Binder substitutions against RdgC

A phenylalanine on a loop of the recombination-associated protein RdgC, from Gammaproteobacteria, marks this site. Around it lie a small nonpolar patch, several arginines and a few glutamates. The binder is a 79-residue miniprotein that meets the site mainly with its strands. Every structure and binding outcome here comes from computation, not experiment.

Target sequence: MWFRNLSLYRLGGEFESDPVRLHEQLQAQGFQPCGGLDTYREGWTAPLGKHGEQLVHAANGRLMLCLRREERILPAAVVREALDEKVEQIETAEARPVGRKERTKLRDEIVIDLLPRAFTRSQLTFGYIDPAASWIVIDTATPKRAEAFLNLLRESLGSLKVRPLTVNHSPALSMTRWLEGGLPEQFTPGDECELREPVENGAVIRVRRLDLAGEEVRTHLDAGMQVTRLAMEWAERVRCVIGDDLTIRRLRFTDLVMDEAADIAADDAVARFDADFALMAGELSQFIPALTRVFGGIEEG

Starting binder: GGLKVKVKFNIEDEEAKVDVEVDVDADVEVSWQYHPETKLLFVNVEVDDDGDEKDYLYFYKVDAQGRLRMLVLIVVNNN

Backbone model:
């Protein structure tokens, strides 16, 4: 299991770290498929998917959870297609037109018939709690998905003291200064960034596959634009795009890390998941403090 | 931006075969469902473009020759 994006949250108090206890608390909010007239359902599902029933997967004191959201999809165009077919059938079989009132009644009947068989789609959101570090890490860059994860966790536990992970210095100002004067030790720049005017609804420039030390970027910095996303590599182990809200996008682990993962013997999907989670969370336990430190440390308050 | 998607549908040995080609510089996940009783095909294309997550939901009707007619495209923006 390798996360591709990070949303980071700080725990405001101690977190019960017993995976058996947590599993029991999550069960009341366990995922059940959409029934009858439901348009969506969400709930906890096993991080191991078909390979396990536990709602919590523990590795080195870190607790992986998986939120499943299933949506029922019955577009008006699909209903109209079924209705037109039914109307044609009736008009042919009974040699008569179908009037407006009858068409409306048929539509209602078709919706009731189709809804239980409507297409569904599912979305999984993985996240883990690190009680020793006092944070939650969620595999998304989308605020609504992260909020859904945290809201369901709060419902399951009865209470949850959590805030977005924030830092003492402005990330946008810090990253702007770094492009002007060099990145901190152990960080090297990538070839992507986002620049914004520091005004409401200001101009946005996205740069990809470009030398960020070049005149193209420098001109915009000199004009007062700020760096709001910055691609970087840390310690030759982690590559990503850091946002000014500390949302992390395009997370990739380097060959150094991936070779270490490959050297761990794992003879089934469960063992592979466990080894990969343990290694990823171990890397992030080094990366997150290093990142927050260069922004002046985690804001405590 | 617009998404370029090509969908091919065939029935081989009484089983639906769906081939989906997506031309985008982003992370993509593709899935599909086919209901033979209604001849409806659903294709879901999940796109993660630098954390900008969008789902493209294509609904088709399949004719007797296996040709696809698009009924609707729904774009779900997760940002």
């Amino acid at each position: 299991m390798w996360f591709r994006n990070l949303s980071l949250y700080r725990l405001g108090g101690e977190f019960e770290s017993d995976p058996v206890r947590l599993h029991e608390q999550l069960q009341a909010q366990g995922f059940q498929p959409c029934g009858g007239l439901d348009t969506y359902r969400e709930g906890w599902t096993a991080p191991l998917g078909k390979h396990g029933e536990q709602l919590v997967h523990a590795a080195n004191g870190r607790l992986m959870l998986c939120l499943r959201r299933e949506e029922r999809i019955l577009p008006a165009a699909v209903v109209r297609e079924a209705l037109d077919e039914k109307v044609e059938q009736i008009e042919t079989a009974e040699a008569r037109p179908v009037g407006r009132k009858e068409r409306t009644k048929l539509r209602d009947e078709i919706v009731i018939d189709l809804l239980p068989r409507a297409f569904t789609r599912s979305q999984l959101t993985f996240g883990y709690i690190d009680p020793a570090a006092s944070w939650i890490v969620i595999d998304t860059a989308t605020p609504k998905r992260a909020e859904a994860f945290l809201n369901l966790l709060r419902e399951s536990l009865g209470s949850l003291k959590v805030r977005p992970l924030t830092v003492n210095h402005s990330p946008a100002l810090s990253m702007t200064r770094w492009l002007e004067g060099g990145l901190p030790e152990q960080f090297t720049p990538g070839d992507e960034c986002e620049l914004r005017e520091p005004v409401e609804n200001g101009a946005v420039i996205r740069v990809r596959r470009l030398d960020l030390a070049g005149e193209e970027v420098r001109t915009h910095l000199d004009a007062g634009m700020q760096v709001t996303r910055l691609a970087m590599e840390w310690a030759e182990r982690v590559r990503c795009v850091i946002g000014d809200d500390l949302t992390i996008r395009r997370l990739r682990f380097t060959d150094l890390v991936m070779d270490e993962a490959a050297d761990i013997a794992a003879d089934d999907a469960v063992a592979r998941f466990d080894a990969d989670f343990a290694l990823m969370a171990g890397e992030l336990s080094q990366f997150i403090p290093a990142l927050t430190r260069v922004f002046g440390g985690i804001e405590e308050g | 931006g617009g998404l370029k998607v090509k969908v091919k549908f065939n029935i081989e040995d009484e089983e639906a075969k769906v081939d989906v080609e997506v031309d985008v510089d982003a992370d993509v996940e593709v899935s599909w469902q086919y209901h033979p009783e209604t001849k409806l095909l659903f294709v879901n294309v999940e796109v993660d473009d630098d954390g900008d997550e969008k789902d493209y939901l294509y609904f088709y009707k399949v004719d007797a020759q296996g040709r696809l007619r698009m009924l609707v495209l729904i774009v779900v923006n997760n940002n």

The first trial is L41K, on the binder's fourth strand, where the leucine only grazes target F119. The binder with L41K is predicted to underperform the starting design by a wide margin. The lysine also grazes F119, so contacts do not explain the loss. Since its neighbours L40 and F42 face the target, position 41 probably points inward, where a charge could disturb the fold.

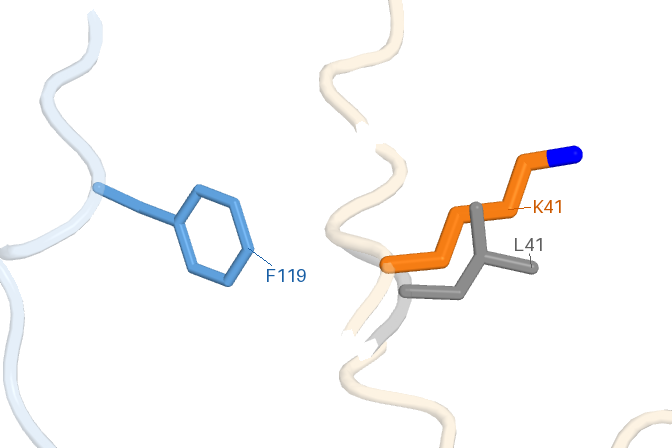
L41K beside target F119, with the old side chain gray, the new one orange and target residues blue. In every panel, a dashed line is a polar contact in that particular model; the description keeps to bonds found in a majority of the models.

D27F replaces a third-strand aspartate that forms salt bridges with target R4 and R252. Following D27F, the binder is predicted to bind more strongly, and the substitution is kept. The ring rests against R4, and binder E53 settles against target R145. An arginine offers a flat face as well as a charge, and covering it may be worth more than exposed salt bridges.

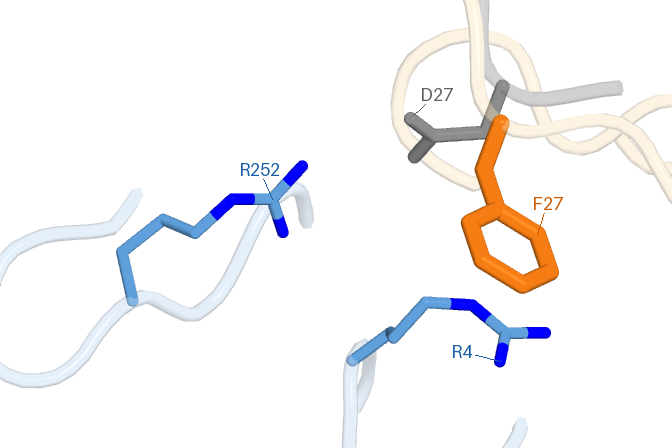
D27F with target R4 and R252.

H35Q alters a histidine on the same strand that lies against target F119. As long as H35Q is included, the binder is expected to outbind the best design so far, so it joins D27F. Glutamine keeps the F119 contact and hydrogen-bonds to the target backbone at R117, while binder D49 pairs with target R208. The flexible amide probably reaches a partner that histidine cannot.

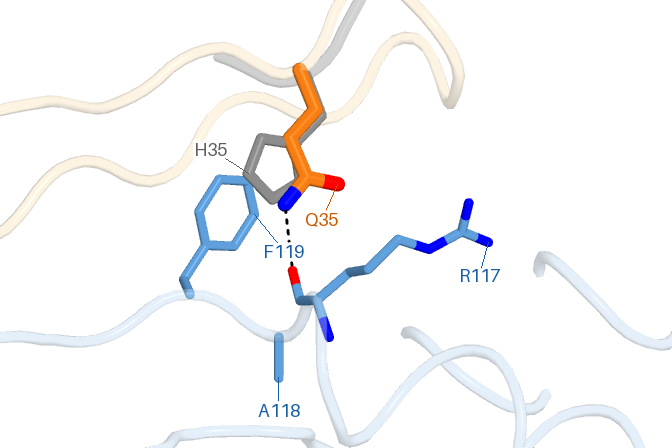
H35Q with target R117, A118 and F119.

R69E reverses a sixth-strand charge that pairs with target E81. Predicted binding for this variant shows a loss relative to the best design so far. The glutamate finds no lasting partner and is probably repelled by the acidic helix.

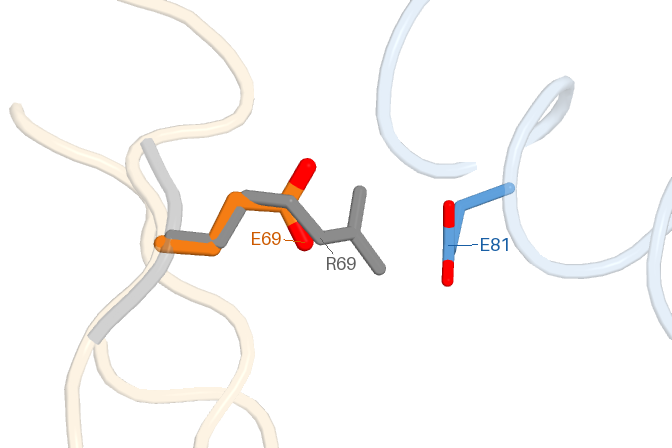
R69E with target E81.

E37D shortens a loop glutamate that has no stable contact with the target. The binder with E37D is predicted to match the best design so far, and the substitution is not kept. The aspartate forms a salt bridge with target R117, perhaps too exposed to water to add much.

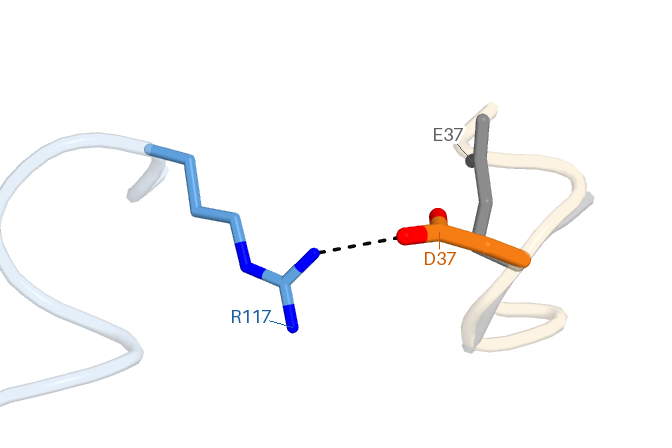
E37D with target R117.

E46R replaces a fourth-strand glutamate that brushes target S122. Following E46R, modelled binding is weaker. The arginine hydrogen-bonds to the S122 backbone but sits near the like charge of target R121. Binder V76 and N78 gain contacts, while binder E53 loses its hydrogen bonds to target T140 and T142. Repulsion may be shifting the interface.

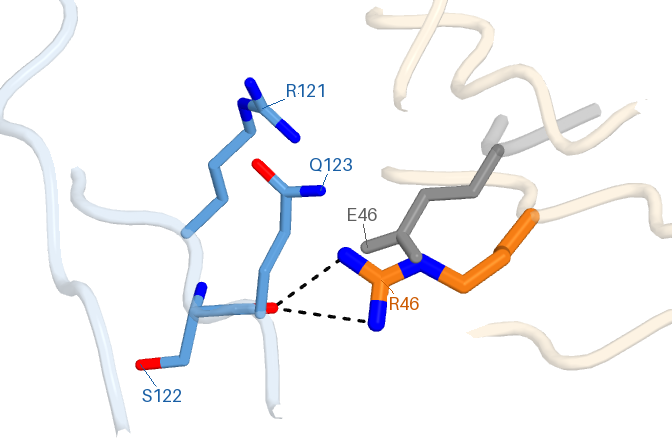
E46R with target R121, S122 and Q123.

D25S removes a loop charge that, in the best design so far, pairs with target R209. With D25S included, the binder is expected to fall far behind. Serine makes no persistent contact, and binder D49 loses target R208. The aspartate likely anchors this end of the binder among the arginines.

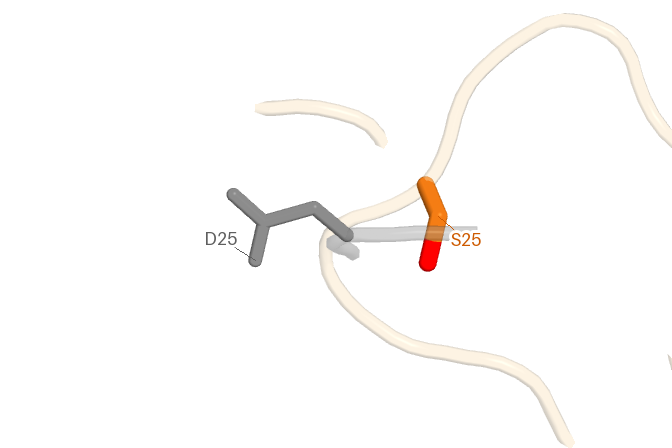
D25S, with the old binder overlaid on the new pose.

N44Y enlarges a fourth-strand residue that lightly contacts target R121. The predicted result is parity, and the substitution is left out. Tyrosine leans on R121 and binder D55 hydrogen-bonds to target Q123, but D55 no longer rests against R121, and the bridges to target R208 and R209 disappear. Gains and losses seem to cancel.

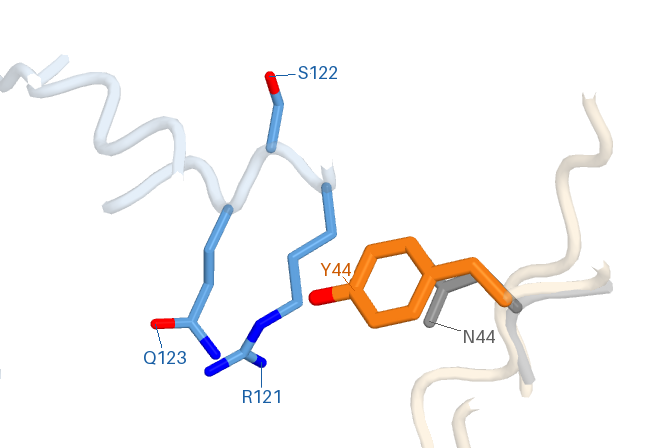
N44Y with target R121, S122 and Q123.

G51A adds a methyl group to a loop glycine that skims target N5, A141, T142 and R249. The binder with G51A is predicted to underperform the best design so far. Alanine only brushes target R250. Despite new contacts from binder F27 and N78, D49 loses target R208 and E53 loses its bond to target T140. The loop may need glycine's small size or backbone freedom.

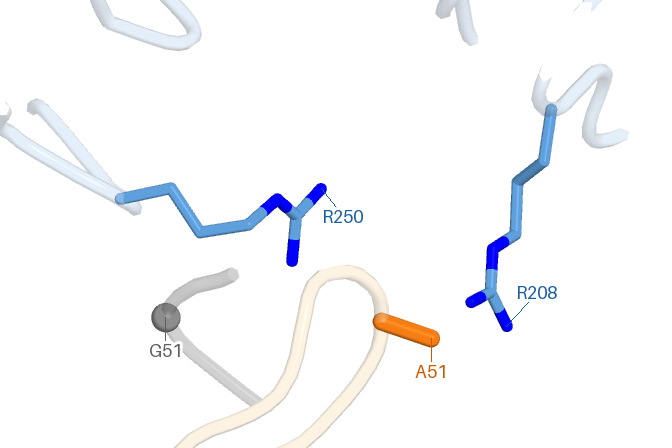
G51A with target R208 and R250, the old binder overlaid on the new pose.

D50N neutralizes the adjacent aspartate, which pairs with target R208 and R250 but sits near the negative E192. Following D50N, the binder is predicted to bind about as strongly as before, and D50 stays. Asparagine hydrogen-bonds to E192 and still lies against R250. Relief from repulsion probably offsets the lost salt bridges.

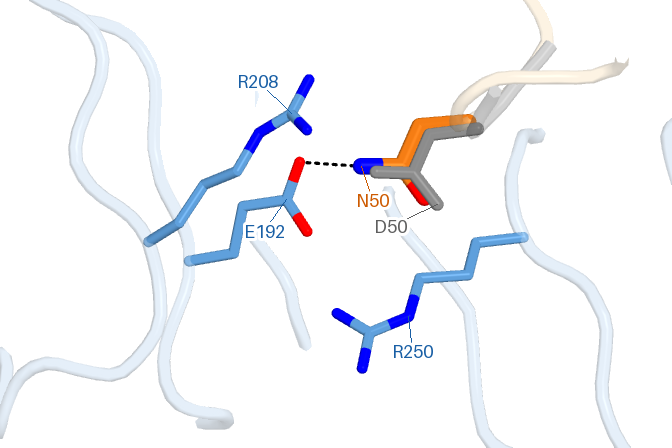
D50N with target E192, R208 and R250.

L71R replaces a sixth-strand leucine nestled against target V78 and E81. With L71R included, the binder is expected to trail the best design so far. Arginine holds no contact, even with E81 nearby. Binder M70 meets E81, but R69 loses its bridge there and V72 leaves target P75. This spot seems to call for a nonpolar fit rather than an opposite charge.

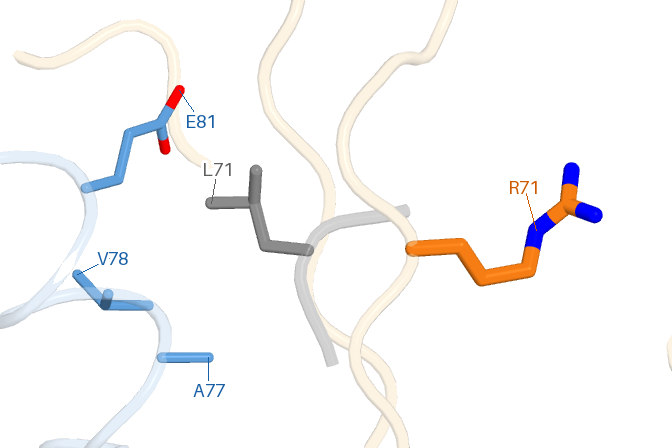
L71R with target A77, V78 and E81.

Q35V replaces the glutamine that touches target F119 and bonds to the R117 backbone. The computed result is a large loss in binding. Valine merely grazes R117, and contacts rearrange elsewhere, with binder F42 leaving target R121 and D48 losing target R4. Valine is likely too short to reach F119, as histidine and glutamine do, and its side chain cannot hydrogen-bond.

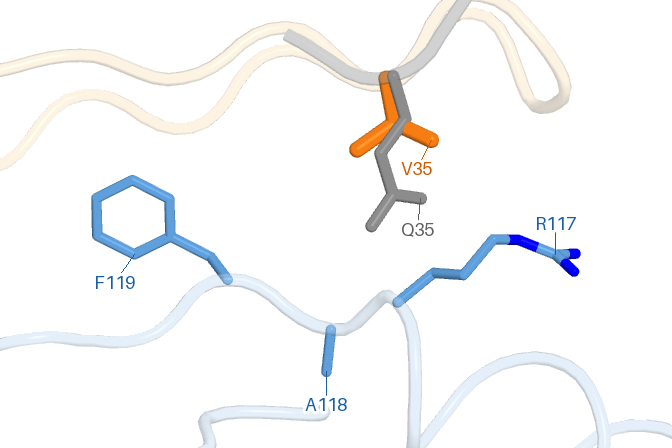
Q35V with target R117, A118 and F119.

L71Y puts a ring in place of the leucine against target V78 and E81. The binder with L71Y is predicted to underperform the best design so far. Tyrosine keeps only V78. Binder L57 and N78 gain contacts, but F59 loses V78 and K61 loses target E85. Like arginine, tyrosine may be too large to sit as leucine does.

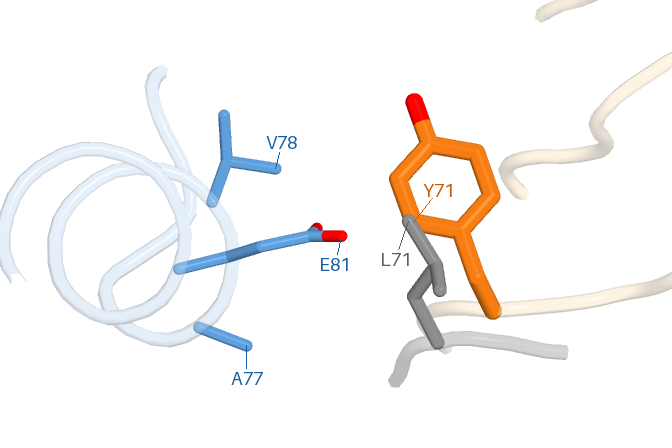
L71Y with target A77, V78 and E81.

Y34W enlarges a third-strand tyrosine that makes no regular contact with the target. Following Y34W, predicted binding is essentially unchanged, and Y34 stays. Tryptophan makes no such contact either, probably because this position faces away.

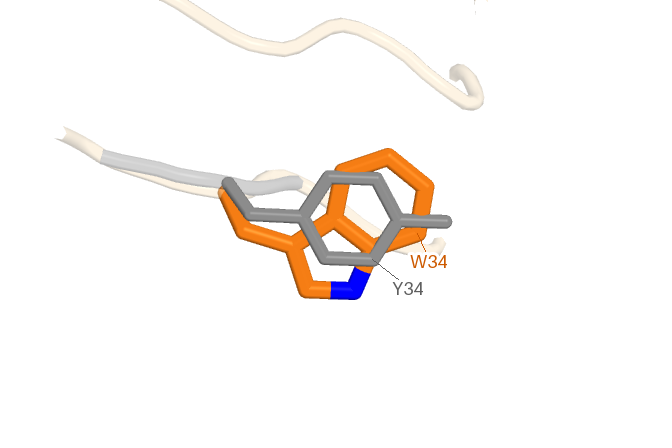
Y34W on the binder's third strand.

F42Q replaces a fourth-strand ring lying against target F119 and R121. With F42Q included, the binder is expected to bind less well than the best design so far. Glutamine keeps F119 but loses R121, suggesting that a broad ring is better at spanning the two.

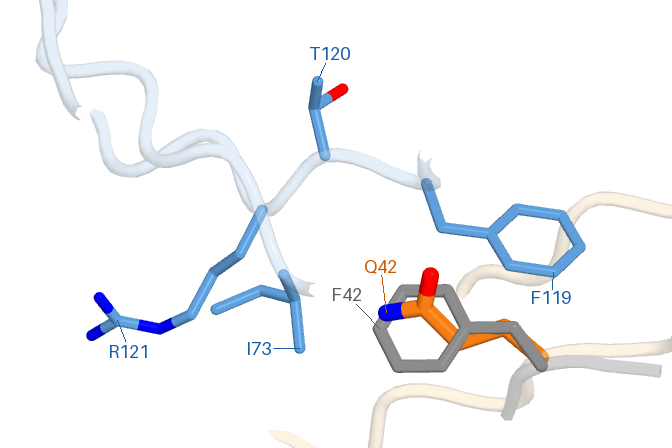
F42Q with target I73, F119, T120 and R121.

E53D shortens a fifth-strand glutamate that hydrogen-bonds to target T140 and T142 and pairs with R145. The predicted result is a loss relative to the best design so far. Aspartate holds none of these contacts, although the backbone of binder N78 bonds to T142. With the charge unchanged, reach is the likely explanation.

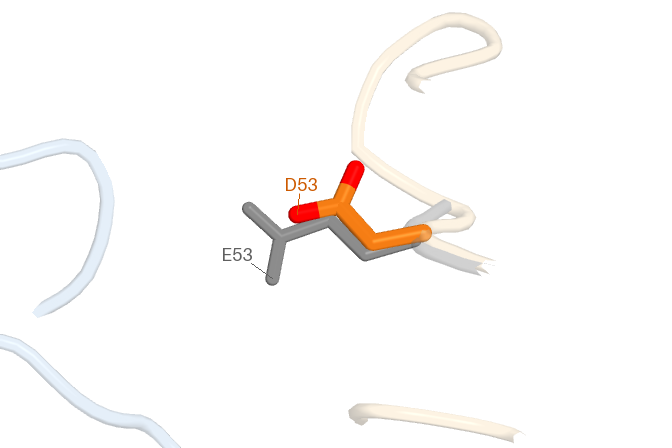
E53D, with the old binder overlaid on the new pose.

The best design overall carries D27F and H35Q. It is predicted to bind far better than the start, with a confidently modelled interface.

Final binder: GGLKVKVKFNIEDEEAKVDVEVDVDAFVEVSWQYQPETKLLFVNVEVDDDGDEKDYLYFYKVDAQGRLRMLVLIVVNNN

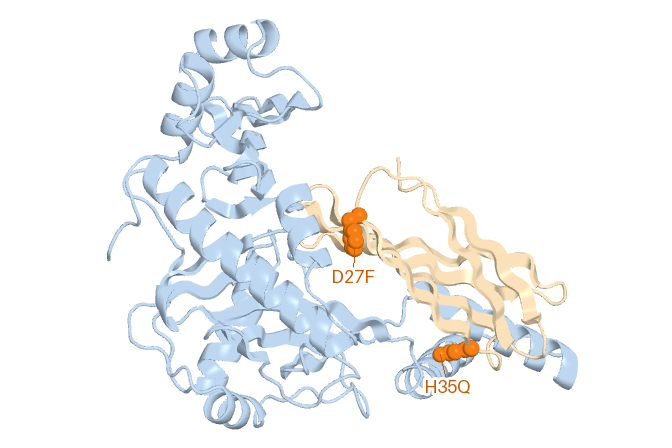
The final complex, with the target pale blue, the binder pale orange and the substituted side chains as orange spheres.

The predictions favor a binder that surrounds target F119 and covers the nearby nonpolar patch. That means glutamine at binder position 35 to reach the R117 backbone, an aromatic ring at 42 to span F119 and R121, and leucine at 71 against V78. Binder Q33, L40 and F59 also touch F119 but are not varied here. Along the charged edges, the predictions favor phenylalanine at 27 against target R4, aspartate at 25 for R209, a full-length glutamate at 53 for T140, T142 and R145, and arginine at 69 for E81. Glycine is preferred at 51, while 34, 37, 44 and 50 tolerate the substitutions tried.

The models argue against a charge at the probably buried position 41, like charges near target R121 or E81, shorter side chains at 35 or 53, and bulkier ones at 51 or 71. A new contact alone does not ensure better predicted binding, especially when it displaces others.